Mutating a nanobody against the BglII control element

The target was the BglII control element, a small protein from the Bacillus subtilis group. The site lay on helices near the two ends of its sequence and on neighbouring loops, and offered a mix of charged, polar and hydrophobic side chains.

Target sequence: MDIRERFGKTVSSIRRKQNLSQEKLAEISKLDRTYIGGVERGERNLSLLNIERLSNALQMEISEVFRLMEGDTHNED

Starting nanobody (VHH, 115 residues): QVQLQESGGGLVQPGGSLRLSCAASGSTSRIYAYGWYRQPPGKQREWVATIFSNGRTYYADSVKGRFAISRDNAKNTVYLQMNDLKPEDTAVYYCNADTGSSESWGQGTQVTVSS

Structure prediction before any mutation:
Amino acid sequence: MDIRERFGKTVSSIRRKQNLSQEKLAEISKLDRTYIGGVERGERNLSLLNIERLSNALQMEISEVFRLMEGDTHNED
Amino acid sequence: QVQLQESGGGLVQPGGSLRLSCAASGSTSRIYAYGWYRQPPGKQREWVATIFSNGRTYYADSVKGRFAISRDNAKNTVYLQMNDLKPEDTAVYYCNADTGSSESWGQGTQVTVSS
């Protein structure tokens, strides 16, 4: 799975666990709902600034979002 | 696999309190969120509360101010303190744990609020 798809799935999961709609997430993050939909489907290569906007809107640190994204395959070498 | 076991349900009068517990076992280190859901008689399961691994909590509007979700990391246990219970809170309550890759559900515990 491409990193855009993995990030999008992670954003979708966190959003749903807060019972937020895509429209509400768009309002909080000051991004378009269509953009949120594209992010969640893995169709957007996000800027660092937009990663921060989404993380803030989800009330999570950027590091926590990426830890969740990588958690399925987290192993020490 | 994460296994979840709820307890603490029962019969209570309106205005009363109960505390539900959910003990998690198995591969619990990757759990990023625990949740409580409920299924009222004859209705679909609905979300009640979530606690994320960072300690942040979120609640359905119908329970805000009356319910509190919390966790004890040392015991791998999550709680739902339910105060000022109403007949509308009658439901089977389910614990949920999410690792990002999979979700686990408990068997449910019955809460009945009746005079």
């Amino acid at each position: 799975m491409d990193i855009r798809e993995r990030f999008g799935k992670t954003v979708s999961s966190i959003r749903r666990k807060q019972n937020l709609s895509q429209e509400k997430l768009a309002e909080i993050s000051k991004l378009d709902r269509t953009y949120i939909g594209g992010v969640e489907r893995g169709e957007r290569n996000l800027s660092l600034l937009n990663i921060e906007r989404l993380s803030n809107a989800l009330q999570m640190e950027i590091s926590e979002v990426f830890r969740l994204m990588e958690g399925d395959t987290h192993n020490e070498d | 696999q994460v296994q979840l076991q709820e307890s603490g349900g029962g019969l209570v009068q309106p205005g009363g309190s109960l505390r539900l517990s959910c003990a998690a076992s198995g591969s619990t280190s990757r759990i990023y969120a625990y949740g409580w859901y409920r299924q009222p008689p004859g209705k679909q399961r609905e979300w009640v509360a979530t606690i994320f691994s960072n300690g942040r909590t979120y609640y359905a509007d119908s329970v805000k101010g009356r319910f509190a979700i919390s966790r004890d990391n040392a015991k791998n246990t999550v709680y739902l303190q339910m105060n000022d219970l109403k007949p509308e809170d009658t439901a089977v309550y389910y614990c949920n744990a999410d690792t990002g890759s999979s979700e686990s559900w408990g068997q449910g515990t019955q809460v009945t609020v009746s005079s």

All structures were predicted, and every verdict on binding came from scoring those modelled interfaces, not from measurement. Residues are numbered sequentially along each chain, not by an antibody scheme. Each trial mutated the best binder so far, called the reference, and was compared with it.

Trial 1. Asp98Ser changed a CDR3 residue that lay against the target's Lys17 and formed a salt bridge with it. The mutation seemed to hurt predicted binding, and the starting design remained the reference. The variant could not be placed reliably on the target, so its contacts were unknown. Serine is short and neutral, and the missing charge next to the lysine was a plausible cause.

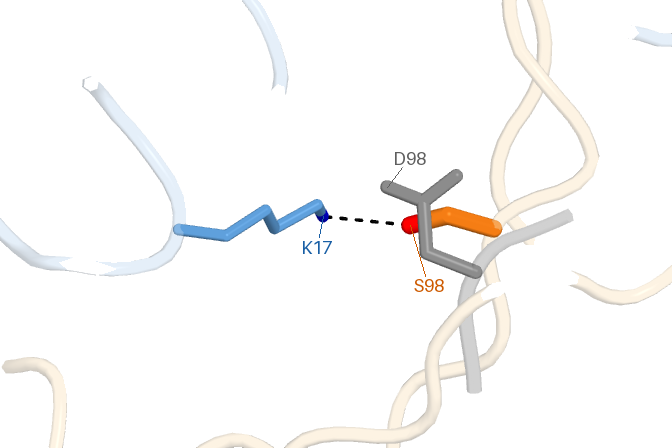
Asp98Ser beside the target's Lys17, with the old side chain in gray, the new one in orange and target residues in blue. Here and below, any dashes link polar atoms that lie close in one sampled model; the text follows the consensus of the predictions, so the two can differ.

Trial 2. Thr50Trp altered a CDR2 residue that touched the target's Lys17 and hydrogen-bonded to its backbone. It was flagged for a large predicted loss of affinity and was dropped. No dependable binding geometry emerged. A bulky indole probably could not fit where a small hydroxyl-bearing side chain had reached the target's main chain.

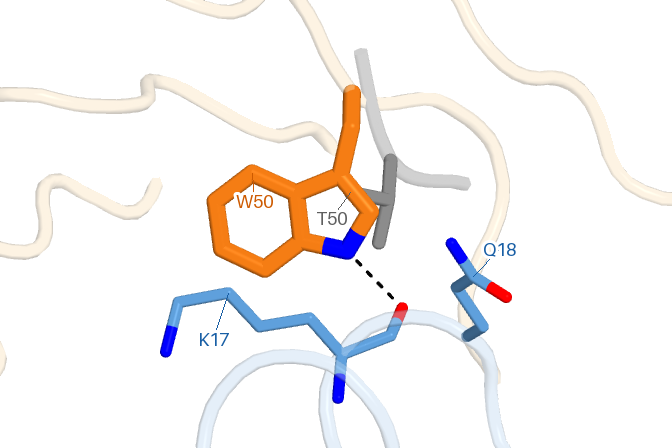
Thr50Trp with the target's Lys17 and Gln18.

Trial 3. Thr50Val/Phe52Tyr paired another change at that threonine with one at Phe52, whose ring rested against the target's Ile14, Lys17, Gln18 and Met60. Per the model, the pair probably lowered affinity sharply, and the reference stood. The placement was again uncertain. Valine mimics threonine's shape but lacks its hydroxyl, while tyrosine adds a hydroxyl in partly hydrophobic surroundings. Either could have been responsible.

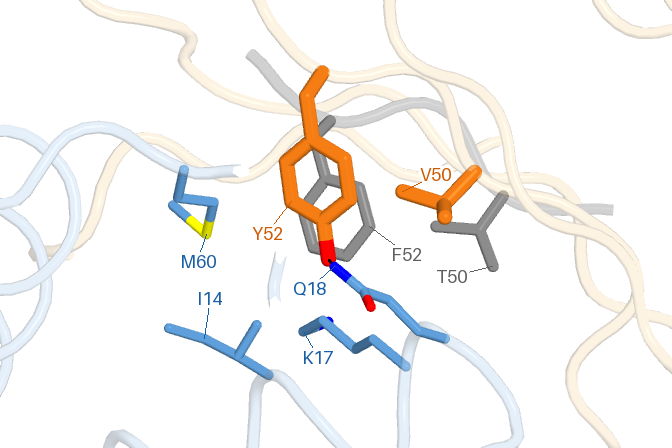
Thr50Val/Phe52Tyr with the target's Ile14, Lys17, Gln18 and Met60.

Trial 4. Arg56Ile replaced a CDR2 arginine that formed a salt bridge with the target's Glu64, touched Gln59 and hydrogen-bonded to the Gln59 backbone. The computed effect on binding was unfavorable, and the mutation was not kept. The model settled on no clear arrangement. Isoleucine has neither a charge nor a side-chain hydrogen-bond donor, which likely explained the loss.

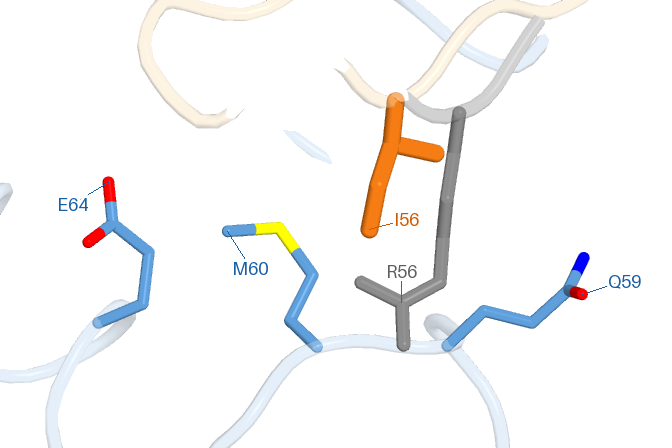
Arg56Ile with the target's Gln59, Met60 and Glu64.

Trial 5. Tyr58His/Asp98Ala changed a CDR2 tyrosine lying against the target's Gln18 and Gln59, along with the aspartate paired with the target's Lys17. The mutations rendered the binder less potent in the prediction and were discarded. The binder shifted on the target. Its His58 touched only Gln18, its Ala98 met Lys17 without a salt bridge, and its Arg56 lost the bridge to Glu64. Weaker charge pairing may have contributed, but the two mutations could not be judged separately.

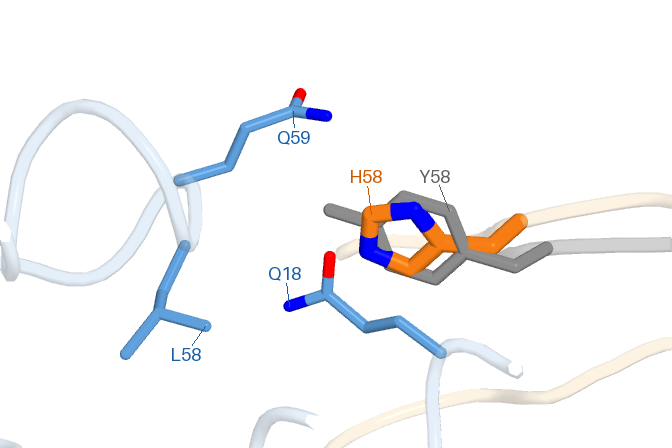
Tyr58His with the target's Gln18, Leu58 and Gln59.

Trial 6. Gly100Arg added a side chain at a CDR3 position that had only grazed the target's Lys9. With this modification, predicted affinity rose, and the variant became the reference. Arg100 lay against the target's Lys9 and Asp72, formed a salt bridge with Asp72 and hydrogen-bonded to the backbone of Leu68. The long side chain apparently reached surface that glycine had left unused, outweighing the loss of a salt bridge between the binder's Glu103 and the target's Lys17.

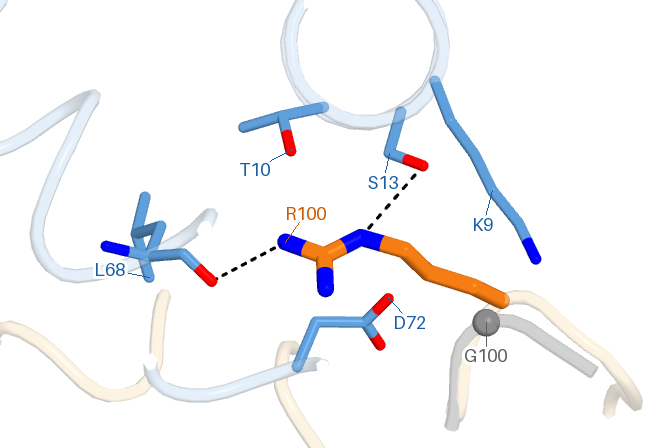
Gly100Arg, with the old binder laid onto the new pose, near the target's Lys9, Thr10, Ser13, Leu68 and Asp72.

Trial 7. Tyr58Trp enlarged a ring that, in this reference, touched the target's Gln18, Gln59 and Met60 and hydrogen-bonded to the backbones of the target's Leu58 and Gln59. The mutation appeared to hurt modelled binding and was set aside. Tryptophan stayed against Gln18 and Gln59 but lost Met60 and the backbone bonds. In this setting, extra ring area seemingly did not make up for the tyrosine hydroxyl.

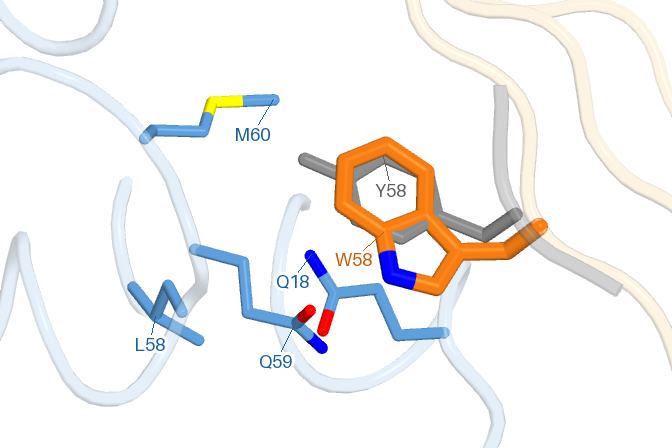
Tyr58Trp with the target's Gln18, Leu58, Gln59 and Met60.

Trial 8. Tyr32Arg/Phe52Trp changed a CDR1 tyrosine that met the target's Ser13 and Lys17, and the phenylalanine seated against the target's Ile14, Lys17 and Met60. The pair drew a flag for a steep predicted drop in affinity, leaving the reference unchanged. The complex could not be modelled with confidence. Arginine might have repelled Lys17, or tryptophan might have overfilled the space, but neither was tested alone.

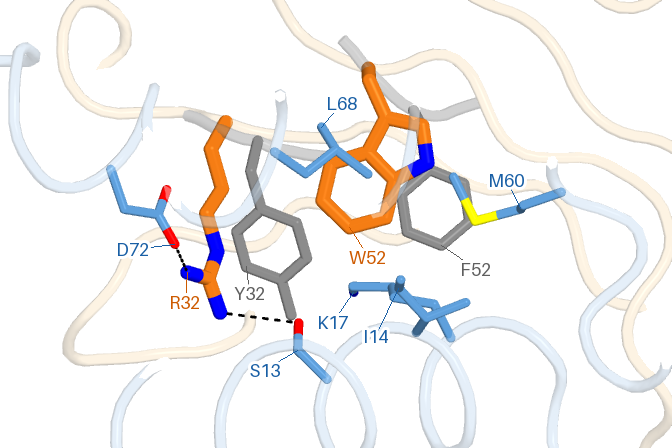
Tyr32Arg/Phe52Trp with the target's Ser13, Ile14, Lys17, Met60, Leu68 and Asp72.

Trial 9. Arg56Leu returned to the arginine, which now lay against the target's Met60 and Glu64 while keeping its Glu64 salt bridge and its bond to the Gln59 backbone. According to the model, leucine probably lowered affinity a great deal, and it was rejected. No trustworthy placement was found. Together with the isoleucine result, this suggested that hydrophobic contact could not replace arginine's polar interactions, even beside a methionine.

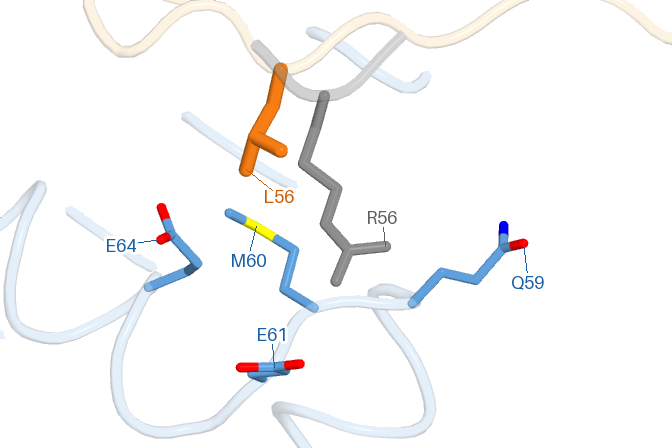
Arg56Leu with the target's Gln59, Met60, Glu61 and Glu64.

Trial 10. Tyr32Ile/Ser101Glu replaced the tyrosine beside the target's Ser13 and Lys17 and a CDR3 serine with no consistent target contact. The computed verdict on binding was favorable, and both mutations joined Gly100Arg in the reference. Ile32 only brushed the target's Ser13 and Leu68, while Glu101 lay against Lys9 and formed a salt bridge with it. The binder's Asp98 traded its bridge to Lys17 for one to Arg16 and a hydrogen bond to Ser13, and its Arg100 reached Thr10. The binder's Tyr58 lost its bond to the backbone of the target's Leu58. A better fit of CDR3 along this basic helix was a plausible reason for the gain, though neither mutation could be credited alone.

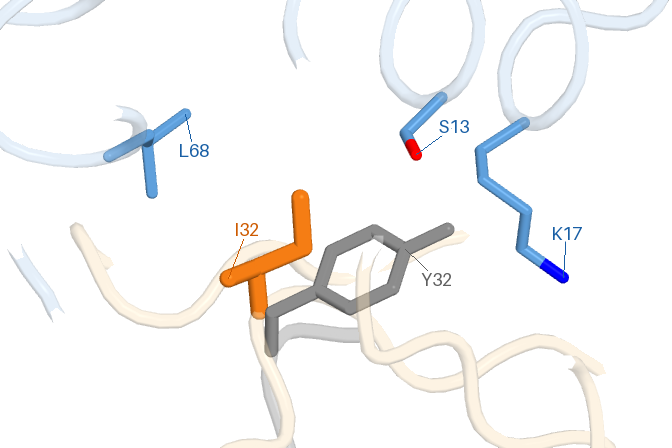
Tyr32Ile with the target's Ser13, Lys17 and Leu68.

Trial 11. Phe52Ile/Glu103Asp changed the ring against the target's Ile14, Lys17 and Met60 and shortened a CDR3 acid that now bridged the target's Arg16 and Lys17. The pair made the binder far less potent by prediction and was not adopted. Asp103 kept those salt bridges, but Ile52 left Ile14 and Lys17 and touched Met60 and Leu68. The binder's Tyr37 lost a hydrogen bond to Lys17, and its Tyr58 switched backbone partners from the target's Gln59 to Leu58. The contacts cast more suspicion on the missing ring, without proving it responsible.

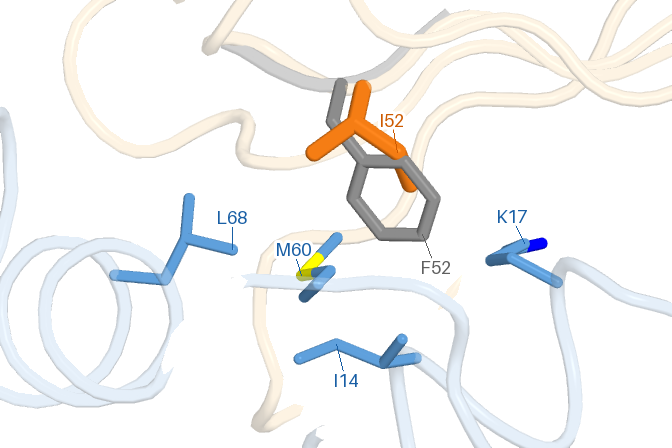
Phe52Ile with the target's Ile14, Lys17, Met60 and Leu68.

Trial 12. Tyr58Trp was tried again, in a reference where the tyrosine touched the target's Gln18 and Gln59 and bonded only to the Gln59 backbone. Through this mutation the modelled affinity rose, and it was carried into the new reference. Trp58 rested against the target's Gln18 and Met60. The binder's Phe52 gained contact with Gln18, while its Arg56 lost close packing with Met60 and Glu64. Unlike in trial 7, the tyrosine had less hydrogen bonding to surrender and the indole reached Met60, which may explain why the same mutation gave opposite results.

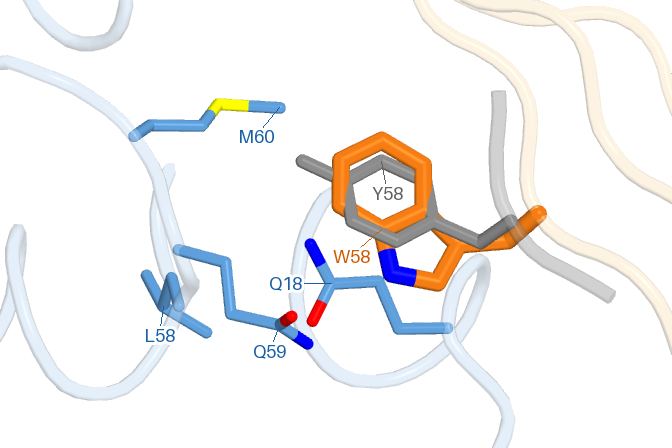
Tyr58Trp with the target's Gln18, Leu58, Gln59 and Met60.

Trial 13. Phe52Asn put a small polar side chain in place of the ring contacting the target's Ile14, Lys17, Gln18 and Met60. This seemed to hurt predicted binding badly, and the reference was retained. The variant had no reliable position on the target. As the only isolated mutation at position 52, it gave the clearest sign that the ring mattered, probably by covering hydrophobic surface.

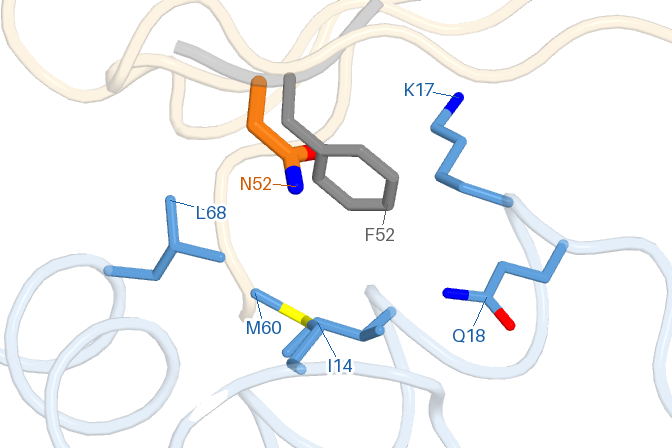
Phe52Asn with the target's Ile14, Lys17, Gln18, Met60 and Leu68.

Trial 14. Ile32Tyr/Glu101Thr changed two residues that were by then only lightly engaged, Ile32 with the target's Ser13 and Leu68, and Glu101 with its Met1 and Lys9. The prediction flagged a large affinity loss, and neither mutation was kept. Tyr32 lay against Ser13, and Thr101 made no lasting contact. The binder's Asp98 lost its bonds to Ser13 and Arg16, and its Arg100 left Thr10, undoing contacts gained in trial 10. Ile32, Glu101 or both may therefore have helped indirectly, by letting CDR3 sit well.

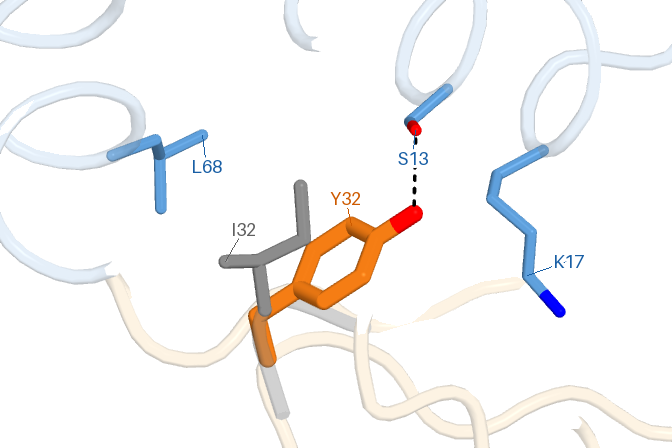
Ile32Tyr with the target's Ser13, Lys17 and Leu68.

Trial 15. Arg30Tyr replaced a CDR1 arginine that touched the target's Asp72. Per the model, it probably left affinity about the same, so the reference kept its arginine. Tyrosine found no steady partner on the target, suggesting that the original contact had contributed little.

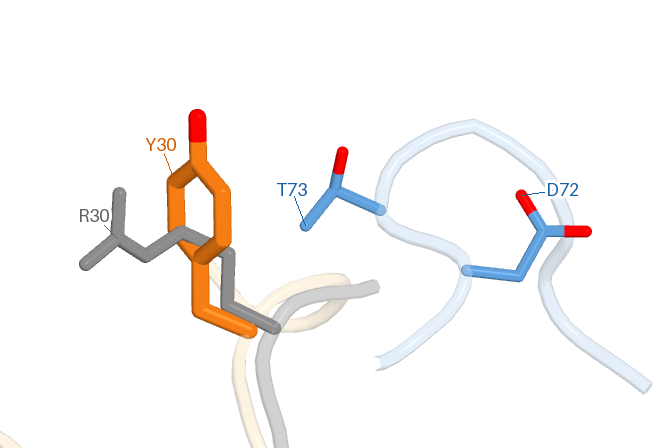
Arg30Tyr with the target's Asp72 and Thr73.

Trial 16. Trp58Thr shrank the side chain lying against the target's Gln18 and Met60. The computed call on binding was strongly unfavorable, and tryptophan stayed. Threonine reached only Gln18. The binder's Arg56 regained contact with Met60, but its Arg30 left Asp72 and its Arg100 left Met69. Threonine was probably too small to supply either tryptophan's packing or tyrosine's reach to the backbone.

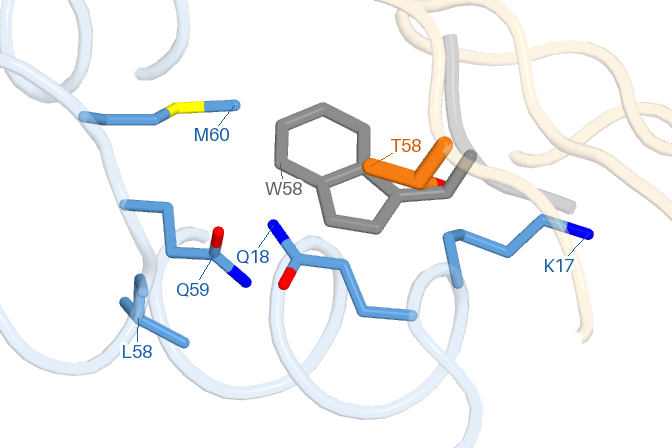
Trp58Thr with the target's Lys17, Gln18, Leu58, Gln59 and Met60.

The best design overall came from trial 12 and carried Tyr32Ile/Tyr58Trp/Gly100Arg/Ser101Glu. Its interface was modelled with confidence, and it was predicted to bind far better than the starting nanobody.

Final sequence: QVQLQESGGGLVQPGGSLRLSCAASGSTSRIIAYGWYRQPPGKQREWVATIFSNGRTWYADSVKGRFAISRDNAKNTVYLQMNDLKPEDTAVYYCNADTRESESWGQGTQVTVSS

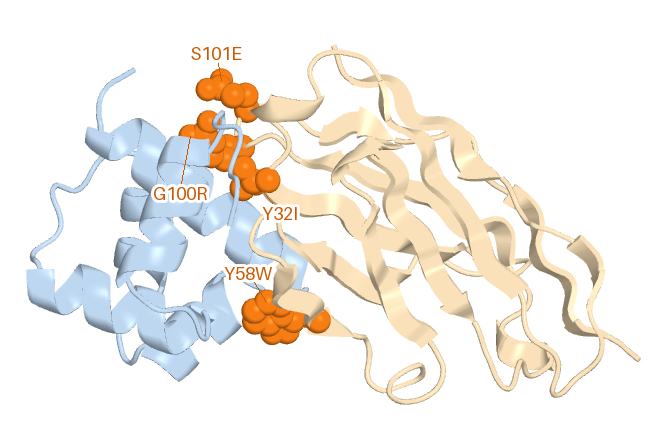
The whole final complex, with the target in pale blue, the binder in pale orange and the side chains that differ from the start as orange spheres.

The predictions favored a binder that surrounded the target's Lys17 and the helix carrying it. The binder's small, polar Thr50 bonded to the Lys17 backbone, its Tyr37 and Asn96 also hydrogen-bonded to that lysine, and its acidic Asp98 and Glu103 paired with Arg16 or Lys17. Next to these, the target's Ile14, Gln18 and Met60 called for aromatic cover, with phenylalanine at binder position 52 and a large ring at 58. Tryptophan was preferred there only after Tyr32Ile/Ser101Glu was in place.

The models also favored arginine at binder position 56, to engage the target's Glu64 and the Gln59 backbone, and at 100, where it finally lay along the target's Lys9, Thr10 and Met69 and bonded to the Met69 backbone. Ile32 and Glu101 were best kept together despite their sparse contacts, whereas position 30 tolerated tyrosine. The predictions argued against bulk at 50, aliphatic replacements at 56, a small side chain at 58, removing the charge at 98 and giving up the phenylalanine at 52.